# Substitutions in an antibody Fv against a YlmC/YmxH family sporulation protein

Target, from Bacillota: MTYTFQELRSKEVIHVGDGERLGFISNLELDAVTGRVISISVPGGYKAFGLLGKEPDRVIPWEKIKKIGDDLVIVENLHKS

Starting Fv, numbered sequentially along each chain: VH: EVQLVESGGVLVKPGGSLKLSCAASGFTFSDSYMSWVRQTPEKRLEWVATITPDGSNTYYTDDVKGRFTVSRDNARNNLFLQMSHLRSEDTGIYYCSRSLGIFFVDFWGRGTTLTVSS VL: DIQMTQSPTSLSVSVGETVTITCRISENIEGIVAWYQQKEGKSPQLLVYADKFLEDGVPSRFSGSGSGTQYSLKINSLQSEDFGNYYCQHISPSSTTFGGGTKVEIK

Predicted structure:
């Protein structure tokens, strides 16, 4: 099974443990030697309508992906902040 | 093969105390959230408690706050539920469960039966 | 308080029939639904998670659907091993609630 990055970015990321919608994939981190994906990133939120800046992107290890569907990416076992 | 085996359920009088145990095998216990879910005599399912993989955070349904404590021993792959001030409404089958976060259960144990009655 | 109404409470059906079980949530709270099967004398087993994804090993005759306040589990061409109780679970960041259950029994 293969995915283009454009396909992955079109999918909404959901944490199965609590149903939290995390947004859409904005970036990937790869191991340059092996070519393996290490993590996906979803955008952080904004504080005070942007006046206090943007929260850092949330980095989700690839191993936390439970399922990639047509419209969703299901992740598991994330810590609550 | 994932296995969750509960023990310790018995008949207890109202106001009493009891500790349930669960032995886990077939997965990396210390990487997993663990939960207790109970089934009433009327067959309704109720989430009771969840503990994080490292044991640093615990979560409880409102009915049991202050009376129940979930804990784990990652060295021995055990999950526990310490219960006190038991009420007749606590009667049911208690399932040790593997969770993929605070609420979502993907695997249920065999269950152990607690009866709270005079 | 989130209330969850599961319907029907019971069904009498024959092998080969199609069954639909519905769960309704009292408020339109963002979340996901899981479905479980519990055979007599056994513990529940996961069938469907995140509304529509089948757990590994679950036959394709099971399907989940829904969004918002209404979710359904469908069993196409019911088999003899499918008799038992079915439960939905709604999961949100703040809470979880199980449906009251549906008993599916042989006609």
């Amino acid at each position: 099974m293969t995915y283009t990055f454009q396909e992955l970015r079109s999918k909404e990321v959901i944490h199965v443990g609590d149903g939290e919608r995390l947004g859409f994939i904005s970036n990937l981190e790869l191991d340059a030697v092996t070519g393996r994906v290490i993590s996906i990133s979803v955008p952080g939120g904004y504080k005070a309508f942007g006046l206090l800046g943007k929260e850092p992107d949330r980095v989700i290890p690839w191993e936390k992906i439970k399922k990639i569907g047509d419209d969703l990416v299901i992740v598991e076992n994330l810590h609550k902040s | 093969e994932v296995q969750l085996v509960e023990s310790g359920g018995v008949l207890v009088k109202p106001g009493g105390s009891l500790k349930l145990s669960c032995a886990a095998s077939g997965f990396t216990f210390s990487d997993s959230y663990m939960s207790w879910v109970r089934q009433t005599p009327e067959k309704r399912l109720e989430w009771v408690a969840t503990i994080t993989p490292d044991g640093s955070n615990t979560y409880y349904t409102d009915d049991v706050k202050g009376r129940f404590t979930v804990s784990r021993d990652n060295a021995r792959n055990n999950l526990f539920l310490q219960m006190s001030h038991l009420r007749s409404e606590d009667t049911g089958i208690y399932y040790c469960s593997r969770s993929l976060g605070i609420f979502f259960v993907d695997f249920w144990g065999r269950g152990t039966t607690l009866t709270v009655s005079s | 308080d989130i209330q969850m109404t599961q319907s029907p409470t019971s069904l009498s059906v024959s092998v080969g029939e199609t069954v639909t079980i519905t769960c309704r949530i009292s408020e339109n709270i963002e979340g996901i639904v899981a479905w479980y099967q519990q055979k007599e004398g056994k513990s529940p087993q996961l069938l469907v998670y995140a509304d529509k994804f089948l757990e590994d090993g679950v036959p394709s005759r099971f399907s989940g659907s829904g969004s918002g306040t209404q979710y359904s589990l469908k069993i196409n061409s019911l088999q003899s091993e499918d008799f038992g109780n079915y439960y939905c679970q709604h999961i949100s960041p703040s809470s979880t609630t199980f449906g009251g259950g549906t008993k599916v029994e042989i006609k």

Every structure and effect on binding described here comes from computation, not experiment.

## VH I102→Q + VH F103→S + VL S92→K

Which is predicted to bind more strongly, this variant or the template, initially the starting Fv? The template, by far.

In CDR-H3, VH F103 rests against target D18 and makes a backbone hydrogen bond to target G17. Serine bonds to target V16 instead and gives up D18. VH Q102 trades packing against target K80 for a bond to G17, which VH F104 loses. VL position 92 remains peripheral. Disturbing this loop's fit probably hurts, though no substitution is isolated.

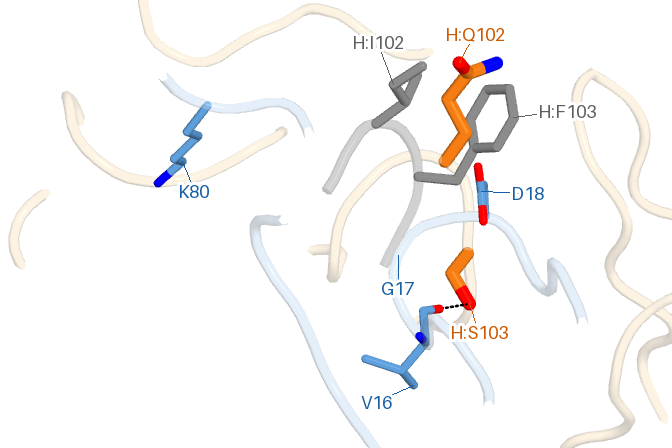
VH F103→S and I102→Q beside target V16, G17, D18 and K80, with old side chains gray, new ones orange and target residues blue. These views use one predicted model apiece and draw its polar contacts as dashes; the text counts only contacts that most of the models share.

## VL D51→N

Does removing this CDR-L2 charge improve predicted binding? No, it makes it worse.

Neither side chain touches the target steadily. Elsewhere, VH L100 loses its backbone bond to target N77, and VL P93 leaves target G19. The local contacts do not explain why.

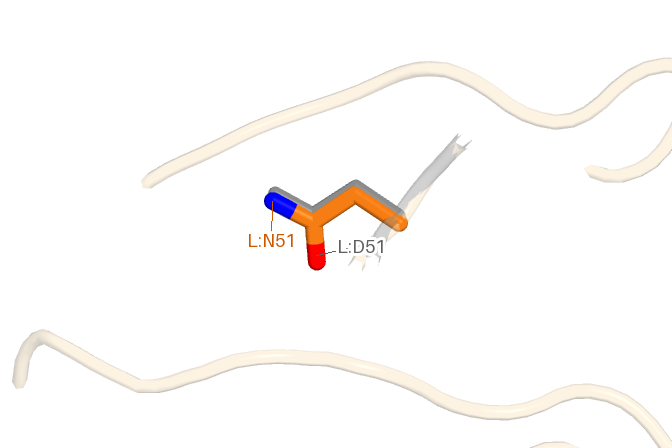
VL D51→N, with no target residue close enough to draw.

## VH D54→Y + VL E30→K + VL K52→Y

Does this trio give better predicted affinity than the template? Yes, and it becomes the new template.

In CDR-L2, VL K52 forms a salt bridge with target D71. Tyrosine instead lies against target G69, D71 and L72, hydrogen bonding to D71 and the backbone from D70 to L72. A ring with a polar tip seems well suited to this turn.

In CDR-H2, VH Y54 reaches the target's terminal S81 through packing and a backbone bond, where aspartate had no steady contact. VL K30 only skims the target. Either tyrosine could contribute, but the credit cannot be divided.

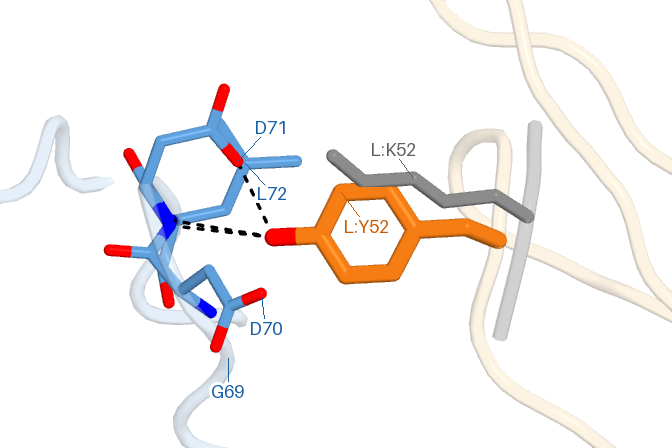
VL K52→Y beside target G69, D70, D71 and L72.

## VH T52→S

Which should bind more strongly, the serine variant or the template? Neither; they look equivalent, so threonine stays.

Both CDR-H2 residues hydrogen bond to the backbone of target S81. Serine keeps the hydroxyl, and threonine's extra methyl appears dispensable.

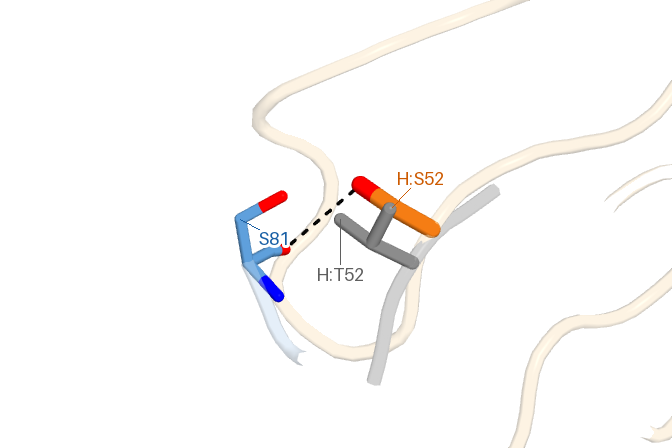
VH T52→S beside target S81.

## VH F104→L

Does leucine here improve modelled binding? Yes, and it joins the template.

This CDR-H3 position keeps its hydrophobic contact with target V16 and its backbone bond to target G17, although the side chain stops pressing against G17. Neighbouring VH F103 gains packing against target D18. The smaller side chain may let the loop settle more comfortably.

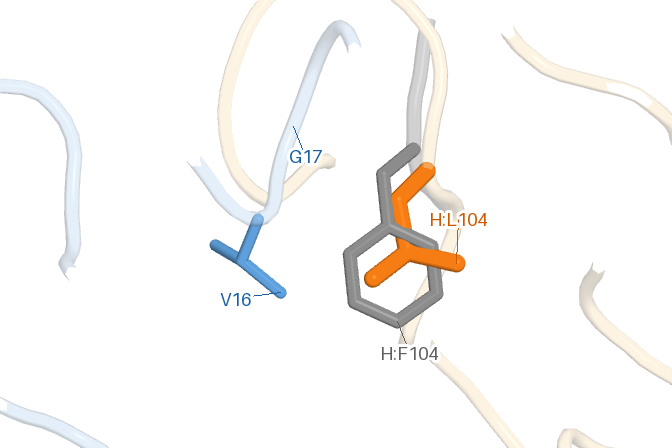
VH F104→L beside target V16 and G17.

## VH T52→N + VL D51→W + VL Y52→W

Is affinity expected to exceed the template's? No, it is predicted to be far poorer.

VL W51 adds packing against target I14 and L72. VL W52 also touches L72, but loses tyrosine's hydrogen bonds to the target's D70–L72 stretch, while VH N52 loses the bond to target S81. Added bulk seems a poor replacement for well-placed hydroxyls.

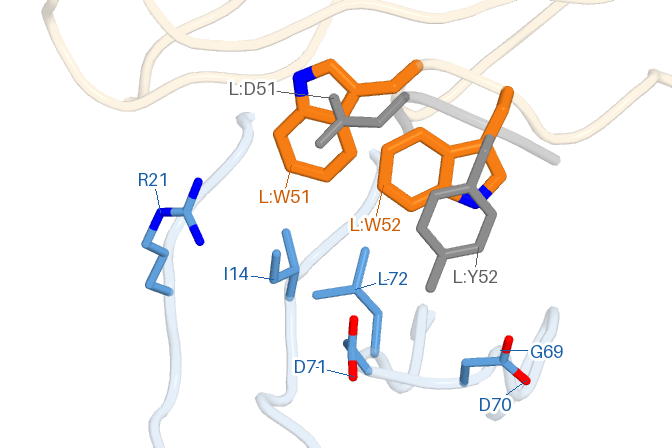
VL Y52→W and D51→W beside target I14, R21 and G69–L72.

## VH S56→E + VH I102→H + VL I32→S

Ranked against the template, is this variant the stronger predicted binder? No, the template leads by a wide margin.

In CDR-L1, VL I32 covers target I14 and G19; the small, polar serine merely brushes G19. VH E56 loses serine's packing and hydrogen bond at target S81, and VH H102, like the isoleucine, makes only glancing contact. Uncovering hydrophobic I14 and loosening the target's tail are both plausible costs.

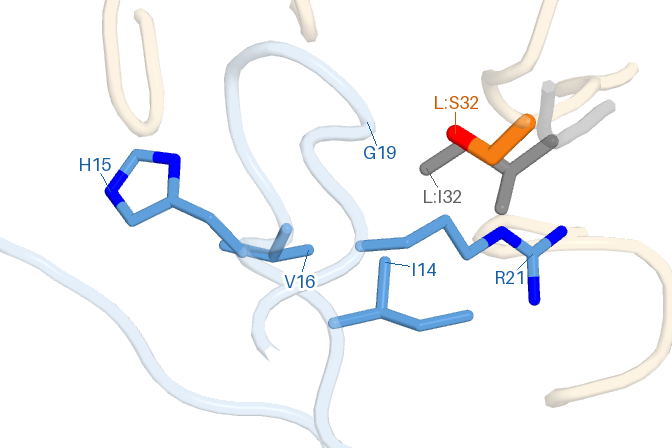
VL I32→S beside target I14, H15, V16, G19 and R21.

## VL Y49→M

Does methionine at this framework position improve predicted binding? No, it is roughly neutral, and the template is unchanged.

Both side chains contact target V16 and K66. Methionine exchanges target K67 for I74, while VL D56 forms a salt bridge with K67. The trade appears even, suggesting that an aromatic ring is optional here.

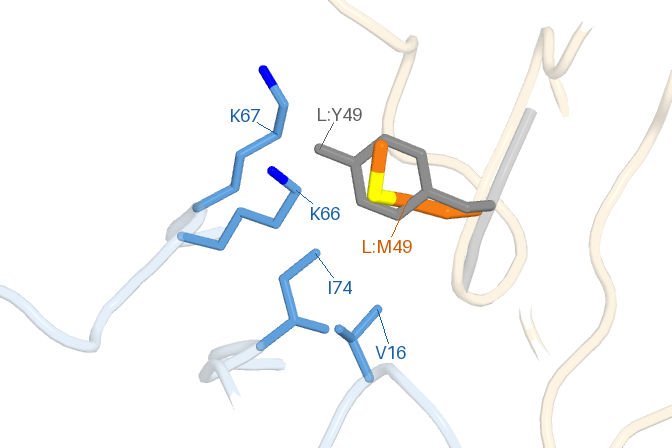
VL Y49→M beside target V16, K66, K67 and I74.

## VH N57→L

Does leucine give better computed affinity than the template? No, about equal, so asparagine stays.

Either residue only grazes target S81 from the edge of CDR-H2, so leucine probably finds little surface to bury. VH L104 loses its packing against target V16, with no evident net cost.

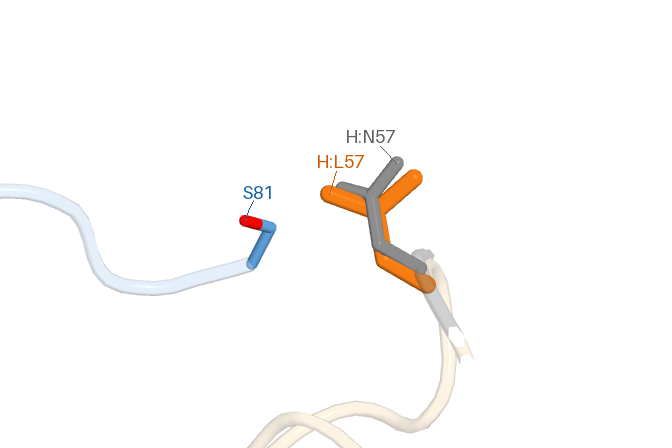
VH N57→L beside target S81.

## VH G101→T

Which is modelled as the stronger binder, variant or template? The template, by a large margin.

This CDR-H3 glycine sits lightly by target G17 and N77. Threonine presses against both and hydrogen bonds to the backbone of target G17 and D18. However, VH F103 loses its own hold on G17 and D18, and VL I32 leaves target I14. The added side chain appears to displace more useful contacts.

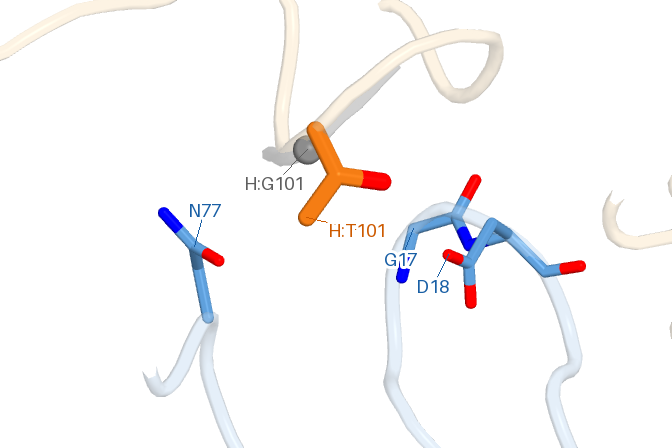
VH G101→T beside target G17, D18 and N77.

## VH G101→S

Does serine at the same position improve predicted binding? No, it makes it worse, though less severely than threonine.

Serine nestles against target G17 and D18 and hydrogen bonds to D18 and N77, yet the same VH F103 and VL I32 contacts disappear. The penalty grows with side-chain size, suggesting that the loop needs glycine's compactness or backbone freedom.

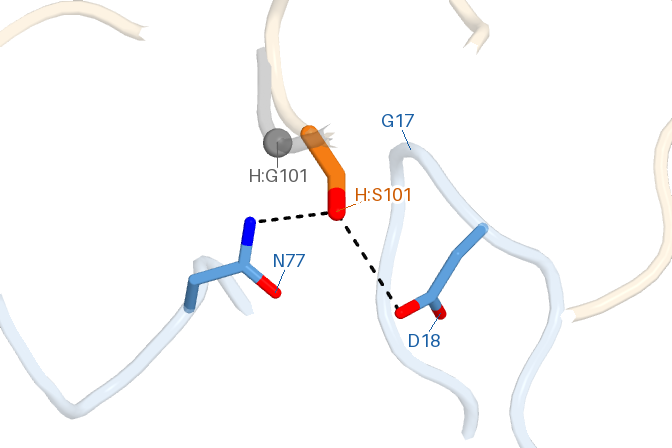
VH G101→S beside target G17, D18 and N77.

## VH F103→Y + VL Y49→M + VL D51→N

Does this combination give better predicted affinity than the template? Yes, and all three substitutions are carried forward.

VH Y103 preserves the backbone bond to target G17 and the packing against D18, which VH I102 now also contacts. VL M49 again shifts from target K67 to I74, and VL D56 pairs with K67. VL N51 hardly reaches target L72.

Alone, Y49→M was neutral and D51→N was unfavorable on an earlier template. That makes Y103 a tempting explanation, but it is never tested alone, and the substitutions may depend on one another.

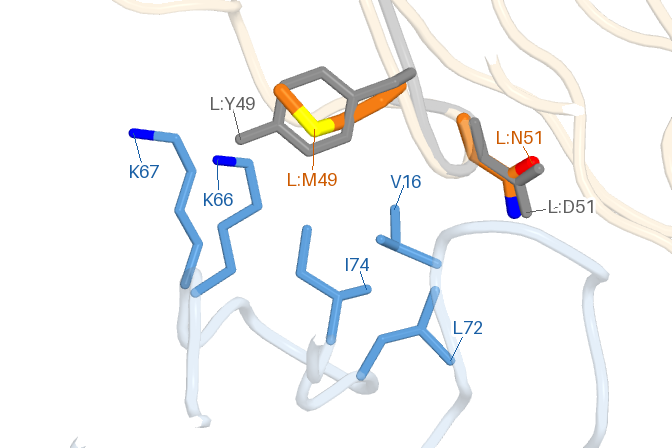
VL Y49→M and D51→N beside target V16, K66, K67, L72 and I74.

## VH Y54→D + VL K30→Q + VL M49→Y

Which should bind more strongly, this variant or the template? The template is predicted to be stronger.

VH D54 gives up tyrosine's contact with target K80 and its backbone bond to S81, and VH T52 and S56 also release S81. VL Q30 keeps lysine's contacts with target R21, while VL Y49 returns from target I74 to K67. Since the exchange at VL 49 was neutral earlier, losing the target's tail is the likeliest cause.

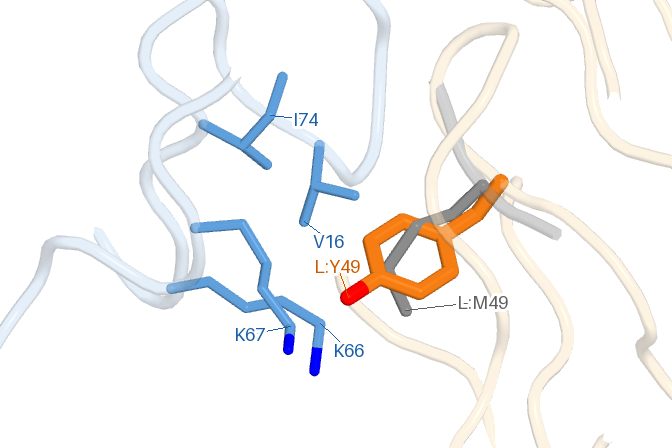
VL M49→Y beside target V16, K66, K67 and I74.

## VH Y54→K + VH G55→S + VL Y52→K

Do these substitutions improve modelled binding? No, they weaken it.

VL K52 restores the salt bridge to target D71 but loses tyrosine's packing and backbone bonds along the turn. VH K54 holds target S81 but not K80, and VH S55 stays marginal. The result fits the idea that matching the turn's shape and backbone matters more than pairing with its charge, although both tyrosines leave together.

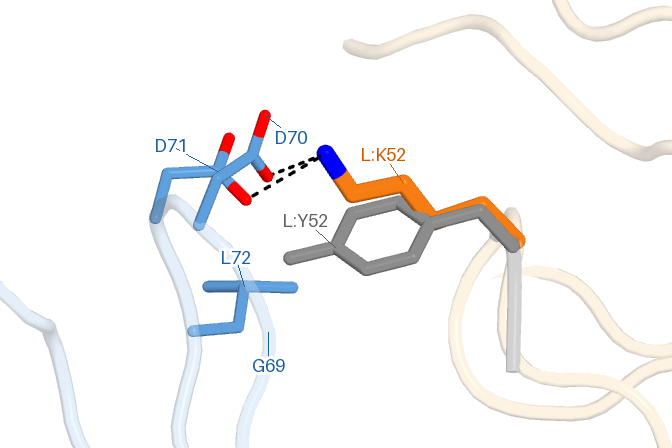
VL Y52→K beside target G69, D70, D71 and L72.

## VH Y54→T + VH G55→R + VL F53→L

Is computed affinity better than the template's? No, it is much poorer.

In CDR-L2, VL F53 spreads across target K67, I68, G69, L72 and I74. Leucine reaches only K67 and I74, suggesting that this patch needs a broad ring. The target's tail also loosens: VH T54 touches S81 but loses the backbone bond and K80, while VH R55 finds no steady partner. Both sites may contribute.

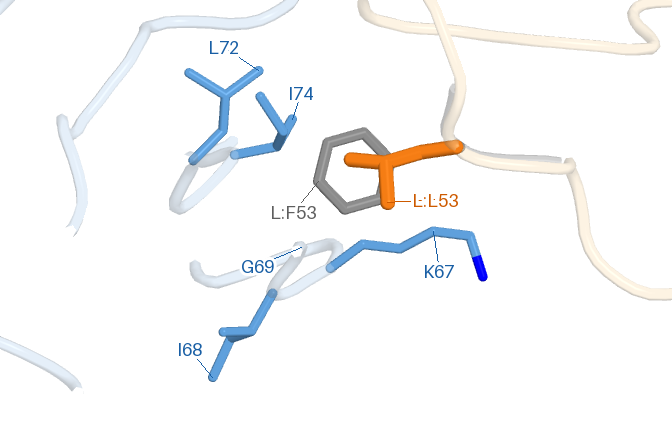
VL F53→L beside target K67, I68, G69, L72 and I74.

## VH Y103→L + VL I91→P + VL S92→F

Which is expected to bind more strongly, variant or template? The template, by far.

VH L103 loses both the packing against target D18 and the backbone bond to G17, and VH L104 loses its G17 bond too. In CDR-L3, VL P91 touches target D18 and G19, while VL F92 makes no lasting contact. As with serine earlier, replacing the ring at VH 103 accompanies a large predicted loss, though other substitutions are present both times.

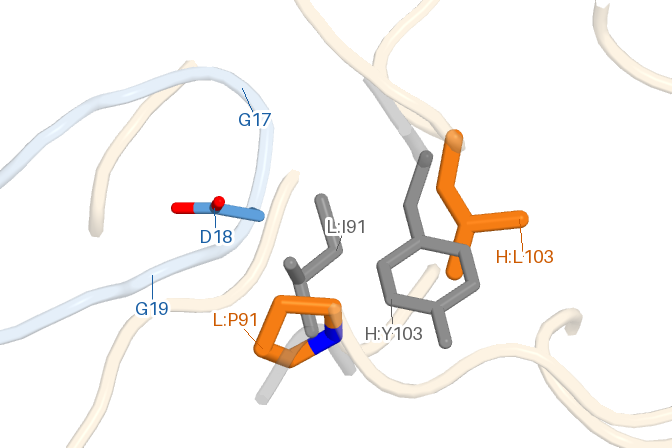
VL I91→P and VH Y103→L beside target G17, D18 and G19.

## What this target wants from a binder

The best design carries VH D54→Y + F103→Y + F104→L and VL E30→K + Y49→M + D51→N + K52→Y. It is predicted to bind far better than the starting Fv, with a confidently modelled interface.

Final sequence: VH: EVQLVESGGVLVKPGGSLKLSCAASGFTFSDSYMSWVRQTPEKRLEWVATITPYGSNTYYTDDVKGRFTVSRDNARNNLFLQMSHLRSEDTGIYYCSRSLGIYLVDFWGRGTTLTVSS VL: DIQMTQSPTSLSVSVGETVTITCRISENIKGIVAWYQQKEGKSPQLLVMANYFLEDGVPSRFSGSGSGTQYSLKINSLQSEDFGNYYCQHISPSSTTFGGGTKVEIK

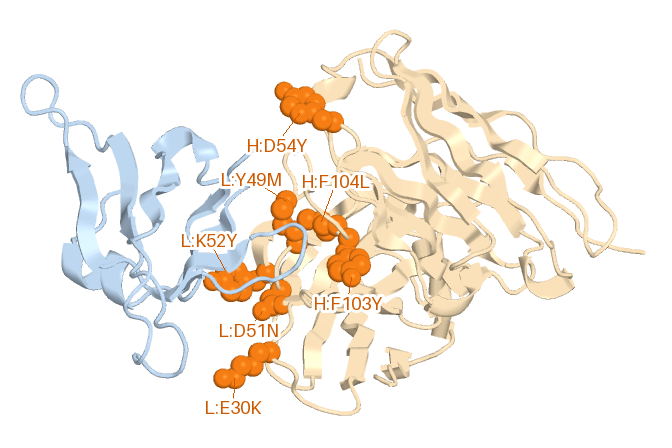
The final complex, with the target pale blue, the binder pale orange and side chains that differ from the start as orange spheres.

Around the target's V16–G19 loop, the predictions favor a CDR-H3 that keeps its backbone bonds to G17, with glycine at VH 101, an aromatic ring at VH 103 and leucine over phenylalanine at VH 104. Hydrophobic VL I32 covers nearby target I14.

Along target K66–I74, they favor a broad ring at VL 53 and tyrosine at VL 52, which combines packing with hydrogen bonds to the turn. VL 49 accepts methionine or tyrosine. At the target's K80–S81 tail, they favor tyrosine at VH 54, supported by small hydroxyl residues at VH 52 and 56.

The predictions argue against adding a side chain at VH 101, shrinking the residues that cover hydrophobic patches, or exchanging VL Y52 for charge or bulk alone. Of these, only the first rests on single substitutions; the others are inferred from combined changes.